# Recognition of a DUF4258 protein by a helical minibinder

The target is a DUF4258 domain-containing protein from the Microgenomates group, and the sequence here may be just one domain of it. Its site joins a helical stretch bearing His8, Glu11 and Lys12 to strands where hydrophobic Leu41, Val61, Ile72 and Phe75 lie among charged Arg47, Lys63 and Lys70.

Target sequence: MKIIYTKHAEEKLGTKEAKKFRITKSKIEIITKKPITQENLATGLVRAFGLVDEFRSLCIVYKKENGKIKIITFFPAEKGRYENKILS

Starting binder, with three helices and 90 residues: MAARSREEEELEEDLEILQELAQLAQGGNPPAIDVFQDFFEDMEEMTEKQAEAGGGTARKRRARLLKKRILRRLAQILKNLLRRRRRRRA

Backbone model:
């Protein structure tokens, strides 16, 4: 299944924050294909968690549409809402 | 009728996804509320960074104005959702 990126996701990958955390398309795609956990919302929207490395994790938001996966955005999981999902 | 630029089309695609999340959140889907809040805050942050960079063509400025208008409307939706969520848990 082909993975594409929204304009927002592409712009965010170019930020200093994304580069500081070494977030890359390769890592996003690995997590999207093999997440630790995921939540299916409605309409093909999914929120997924995975590890960036031994100590850092990433939340990915994407949409399955027309036989493709469209990456919408991503967050470092140290945001408080996601911390418990990593430790479990 | 003026043709939309590629920049406006790509922005509208992003905003359509955010608006779809807003609709799901308004329907009472708790995970959708969280995702809507997260993506909304992300879009606001990127808008602020783009405004700090400044400049750009007339087309880019028009696209930013459209983005700000839609985000302002969605901000109200988010405020209402979070207020209702707080009341239900109290």
């Amino acid at each position: 299944m082909k993975i594409i990126y929204t304009k927002h996701a592409e712009e965010k990958l170019g930020t200093k924050e994304a580069k500081k955390f070494r977030i890359t398309k390769s890592k996003i795609e690995i997590i999207t294909k093999k997440p630790i956990t995921q939540e299916n919302l409605a309409t093909g929207l999914v929120r997924a968690f995975g590890l960036v490395d031994e100590f850092r994790s990433l939340c990915i938001v994407y949409k399955k549409e027309n036989g493709k996966i469209k990456i919408i955005t991503f967050f470092p999981a140290e945001k408080g809402r996601y911390e418990n999902k990593i430790l479990s | 009728m003026a043709a939309r630029s590629r920049e406006e089309e790509e922005l509208e695609e992003d905003l359509e996804i955010l608006q779809e999340l807003a609709q799901l959140a308004q329907g009472g889907n708790p995970p959708a509320i969280d995702v809507f809040q997260d993506f909304f805050e992300d879009m606001e942050e990127m808008t602020e960074k783009q405004a700090e960079a400044g400049g750009g063509t007339a087309r880019k400025r028009r696209a930013r104005l459209l983005k700000k208008r839609i985000l302002r409307r969605l901000a109200q939706i988010l405020k209402n959702l979070l207020r209702r969520r707080r009341r239900r848990r109290a």

All structures and binding outcomes here are computer predictions, reflecting how a model rates the interface, and none is measured. Each step changes binder residues in the parent, the best design so far, and the contact partners named are always the target's.

## The helices facing the target's charged residues

The first step is Ile17Asn/Pro31Ala/Asp34Glu. On helix 1, Ile17 rests against target Ile72; on helix 2, Pro31 grazes Glu39 and Leu41, and Asp34 hardly reaches Arg47. Predicted affinity rises, and this design becomes the parent. Asn17 keeps the Ile72 contact and hydrogen-bonds to Lys63, while Glu34 forms salt bridges with Arg47 and Lys85 and lies against Arg81. The longer acid probably reaches these basic groups more easily, though no change is isolated.

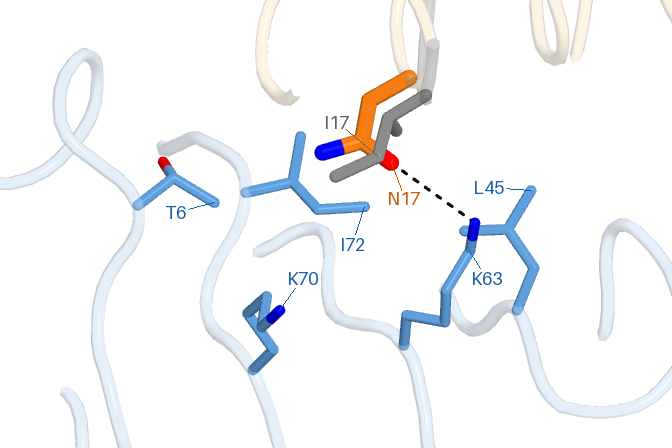
Ile17Asn near target Lys63 and Ile72, with the old side chain gray, the new one orange and target residues blue. Only one of the repeated predictions is pictured each time, with dashes for its possible hydrogen bonds; the text follows the consensus of the predictions, so the two can differ.

Val35Thr/Met46Ile alters two helix 2 residues, the valine lying against target Arg47 and Val61 and the methionine against Glu11. The design scores level with the parent, which stays. Thr35 keeps Val61 and hydrogen-bonds to Arg47, perhaps offsetting its lower hydrophobicity, while Ile46 only brushes His8 and Glu11.

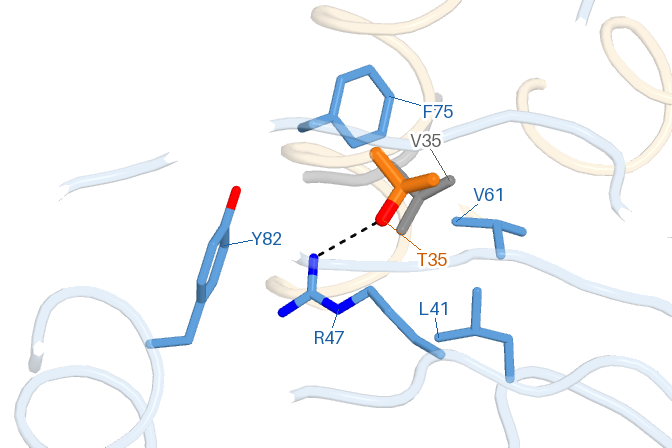
Val35Thr beside target Arg47, Val61 and Phe75.

Glu12Ile/Val35Thr/Leu82Arg replaces the same valine along with residues on helices 1 and 3 that lack lasting target contacts. Predicted binding is essentially unchanged, and the parent stands. Thr35 again bonds to Arg47 and touches Leu41 and Val61; the other two remain unengaged.

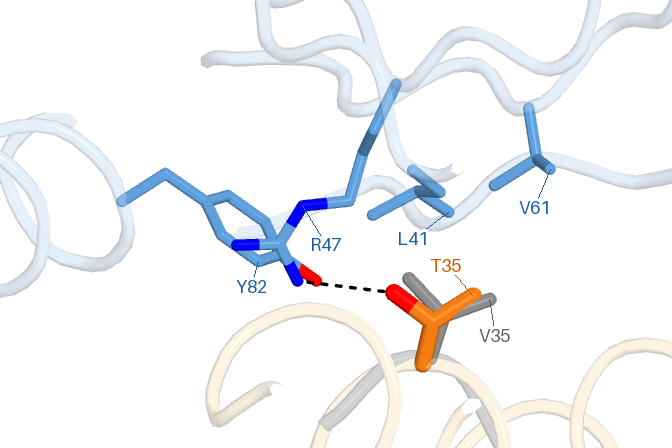
Val35Thr among target Leu41, Arg47 and Val61.

In Leu21Ile/Met46Ile, the outgoing helix 1 leucine skims target Leu41 and Leu45, and the methionine meets Glu11. Predicted affinity holds steady, so neither change is kept. Both isoleucines make only glancing contacts, suggesting that little rides on these hydrophobic exchanges.

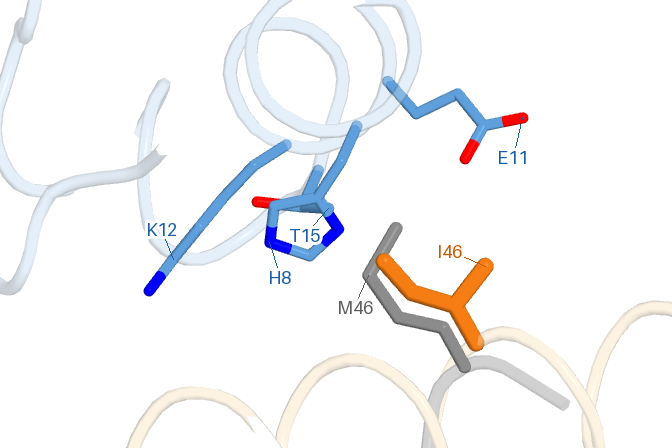
Met46Ile facing target His8, Glu11 and Thr15.

## Helix 1, from target His8 to the strands

Asp14Tyr/Met46Asn replaces that methionine and a helix 1 aspartate that nestles against target His8, hydrogen-bonding to its backbone and to Thr6. Predicted binding is far weaker, and the design is dropped. The model cannot place this binder reliably, so its contacts are unknown. A bulky ring plausibly cannot reproduce the short aspartate's bonds, although Asn46 may contribute.

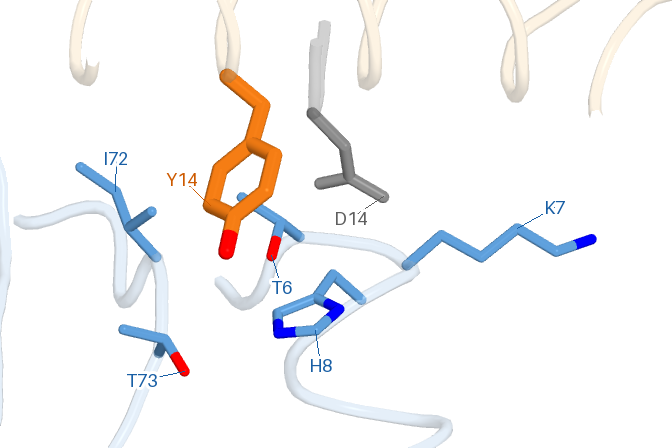
Asp14Tyr with target Thr6, Lys7 and His8.

Next comes Glu20Arg/Leu24Asn/Gln50Phe. On helix 1, Glu20 pairs with target Lys63 and Leu24 covers Leu41 and Ala42; on helix 2, Gln50 grazes Glu11. This variant scores far below the parent. Arg20 and Phe50 find no stable partner, and Asn24 only skims Ala42 and Leu45. Losing a salt bridge and hydrophobic cover together is the likely cost.

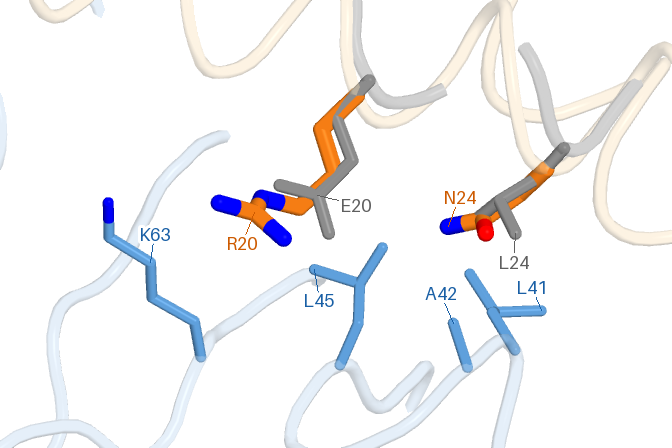
Leu24Asn and Glu20Arg near target Leu41, Ala42 and Lys63.

## The centre of the site and its rim

Glu13Tyr/Ala31Ser/Phe39Ser replaces a helix 1 glutamate paired with target Lys70, an alanine grazing Glu39, Leu41 and Arg47, and a helix 2 ring seated on His8, Ile72 and Thr73. Predicted affinity falls sharply. Tyr13 hydrogen-bonds to Glu65 and Lys70, and Ser31 to Glu39, but Ser39 scarcely reaches the target, and binder Asn17 and Leu24 lose contacts. New polar bonds apparently cannot repay an emptied centre.

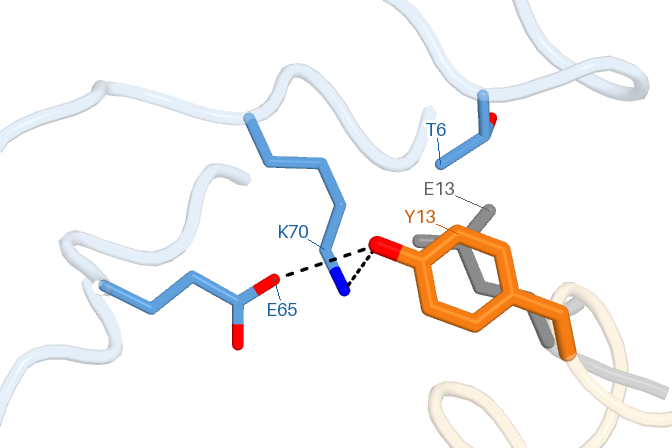
Glu13Tyr beside target Glu65 and Lys70.

Glu13His/Ala31Arg/Met46Arg revisits that glutamate and alanine, plus the methionine on target Glu11. Predicted affinity is about the same, and the parent remains. His13 loses Lys70, and Arg31 meets Glu39 but crowds the like-charged Arg47. Arg46 forms a salt bridge with Glu11 and a hydrogen bond to His8, so gains and losses may cancel.

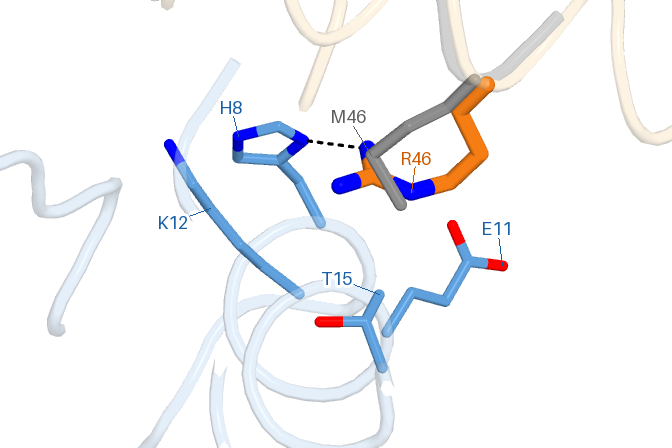
Met46Arg among target His8, Glu11 and Lys12.

Ala31Ser/Glu34Met/Phe39Trp changes the lightly engaged alanine, the glutamate bridging target Arg47 and Lys85, and the central ring. The combination is predicted to weaken binding greatly. Ser31 hydrogen-bonds to Glu39 and Arg47, Met34 trades the salt bridges for contact with Leu87, and Trp39 keeps phenylalanine's partners. Lost charge pairing is a likely cause, though tryptophan's bulk or the serine could also matter.

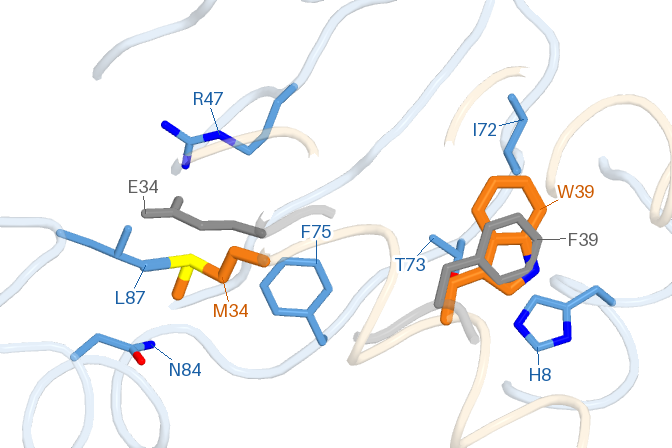
Glu34Met and Phe39Trp with target His8, Arg47, Ile72 and Leu87.

Asp38His/Phe39Met/Met46Ile lies wholly on helix 2. Asp38 touches target Phe75, pairs with Arg81 and hydrogen-bonds to Tyr82; Phe39 fills the centre, and Met46 meets Glu11. The design scores above the parent and replaces it. His38 keeps only Phe75, Met39 retains His8, Ile72 and Thr73, and Ile46 touches Glu11 and Thr15. Binder Glu34 and Val35 now also reach Phe75, and Gln50 bonds to Glu11. Flexible methionine may let the helix settle closer, but the credit belongs to the set.

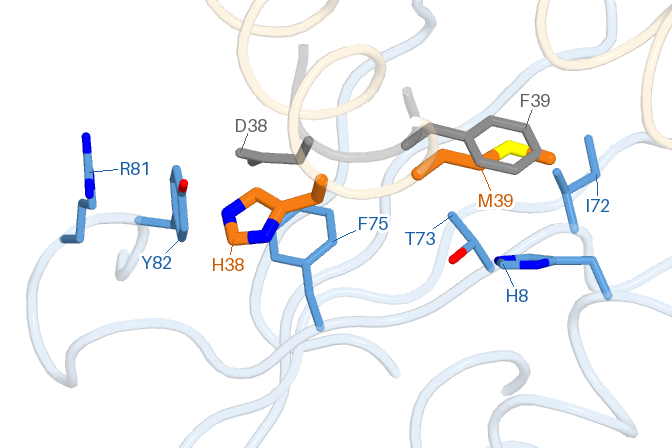
Phe39Met and Asp38His near target His8, Ile72, Phe75 and Arg81.

## Along the face of helix 1

In Asn17Arg/Leu24Tyr/Ala32Pro, the old asparagine bonds to target Lys63, the leucine covers Leu41 and Ala42, and the helix 2 alanine brushes Leu41. Predicted affinity is much lower. Arg17 pairs with Glu65 but sits close to Lys63 and Lys70, Tyr24 shifts from Leu41 to Leu45, and Pro32 meets Leu41. Charge repulsion may be responsible, possibly with helix strain from proline.

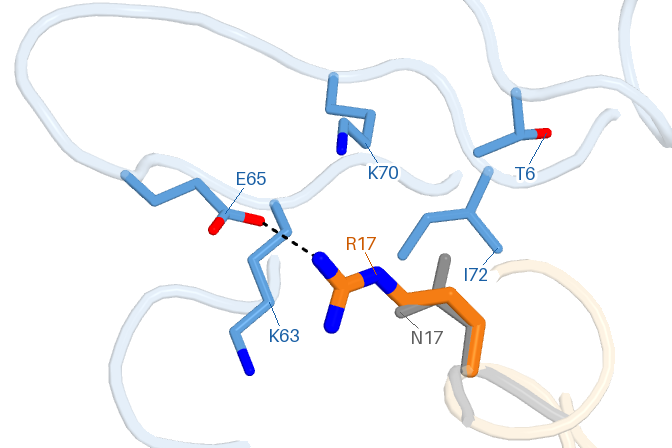
Asn17Arg among target Lys63, Glu65 and Lys70.

Glu10Lys/Asp14Leu/Met39Gln replaces a helix 1 glutamate resting on target Lys7, the aspartate bonded to the His8 backbone, and the central methionine. The result scores far below the parent. Lys10 gains a salt bridge with Glu11, but Leu14 cannot make the backbone bond, and Gln39 bonds to Thr73 while leaving His8 and Ile72. Polarity seems mismatched at both 14 and 39.

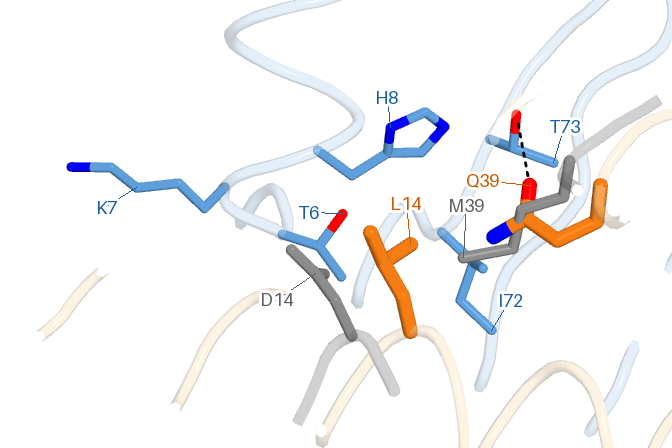
Met39Gln and Asp14Leu beside target His8, Ile72 and Thr73.

## Helix 3 and the patch at target Val61

Val35Ile/Asn80Arg/Arg85His enlarges the valine on target Arg47, Val61 and Phe75 and changes two unengaged helix 3 residues. Predicted binding hardly moves, and the parent stays. Ile35 keeps the same partners while binder Glu34 loses its bridge to Arg47, so the added bulk appears to bring no net benefit.

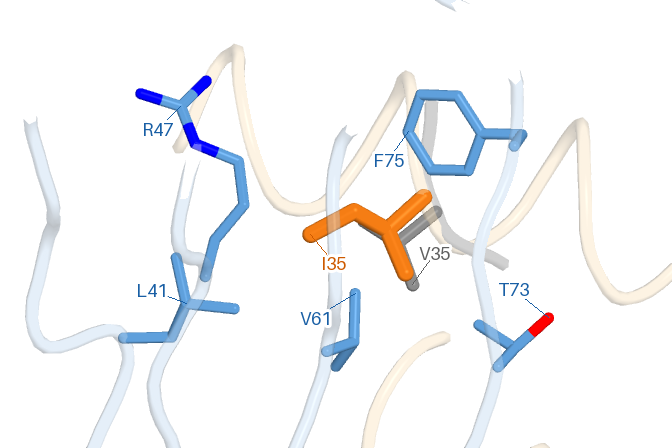
Val35Ile against target Arg47, Val61 and Phe75.

Ile70Ala/Ala90Gln changes a helix 3 residue and the binder's terminal residue, neither in sustained contact with the target. Predicted binding is stronger, and both are carried forward. The new residues also stay clear of the target. Binder Lys49 gains a salt bridge with target Glu17, but the contacts do not explain how these changes help.

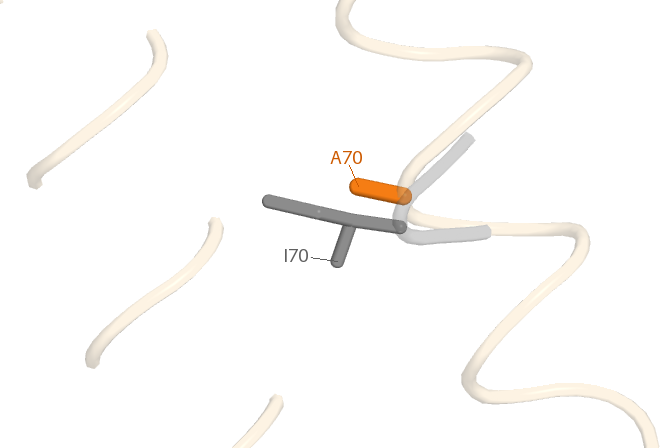
Ile70Ala, with no target residue near enough to draw.

Leu21Ile/Val35Thr/Glu41Phe replaces the leucine skimming target Leu41 and Leu45, the valine on Arg47, Val61 and Phe75, and an unengaged helix 2 glutamate. It scores about even with the parent and is set aside. Ile21 grazes Leu45, binder Phe41 finds no partner, and Thr35 exchanges Phe75 for Leu41 and a hydrogen bond to Arg47, seemingly a fair trade.

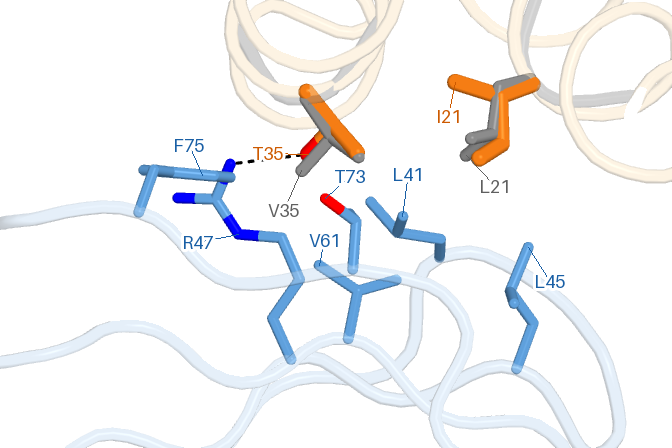
Val35Thr and Leu21Ile near target Leu45, Arg47 and Val61.

Val35Thr/Ala75Arg changes that valine again, with a helix 3 alanine that has no regular partner. Predicted affinity is much the same, leaving the parent in place. Thr35 repeats its exchange, Arg75 stays unengaged, and binder Lys49 loses its bridge to target Glu17, suggesting that this bridge alone is not decisive.

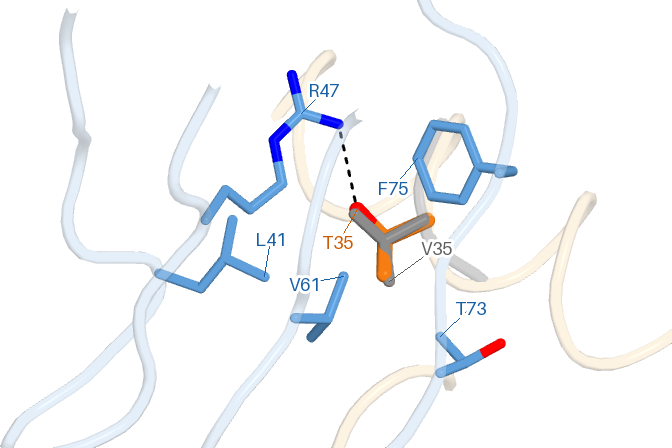
Val35Thr with target Leu41, Arg47, Val61 and Phe75.

## The interface as a whole

The best design carries Ile17Asn/Pro31Ala/Asp34Glu, Asp38His/Phe39Met/Met46Ile and Ile70Ala/Ala90Gln. It scores far above the start, and its interface is confidently modelled.

Final sequence: MAARSREEEELEEDLENLQELAQLAQGGNPAAIEVFQHMFEDMEEITEKQAEAGGGTARKRRARLLKKRALRRLAQILKNLLRRRRRRRQ

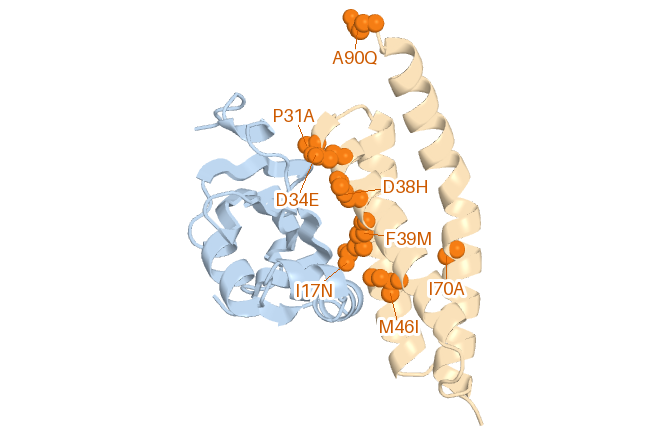
The final complex, with the target pale blue, the binder pale orange and side chains that differ from the start as orange spheres.

The predictions favor a hydrophobic centre ringed by matched polar groups, though every lesson comes from combined changes. Binder position 39 suits methionine or phenylalanine against target His8, Ile72 and Thr73. Position 35 takes a branched valine, isoleucine or threonine on Val61, and 24 a leucine over Leu41 and Ala42. Around these, the favored binder offers Asp14 to the His8 backbone, Asn17 and Glu20 to Lys63, and Glu34 to Arg47 and Arg81, while 46 tolerates methionine, isoleucine or arginine. The predictions argue against a polar residue at 39, arginine at 17 or 20 near the target's lysines, and giving up the acid at 14 or 34.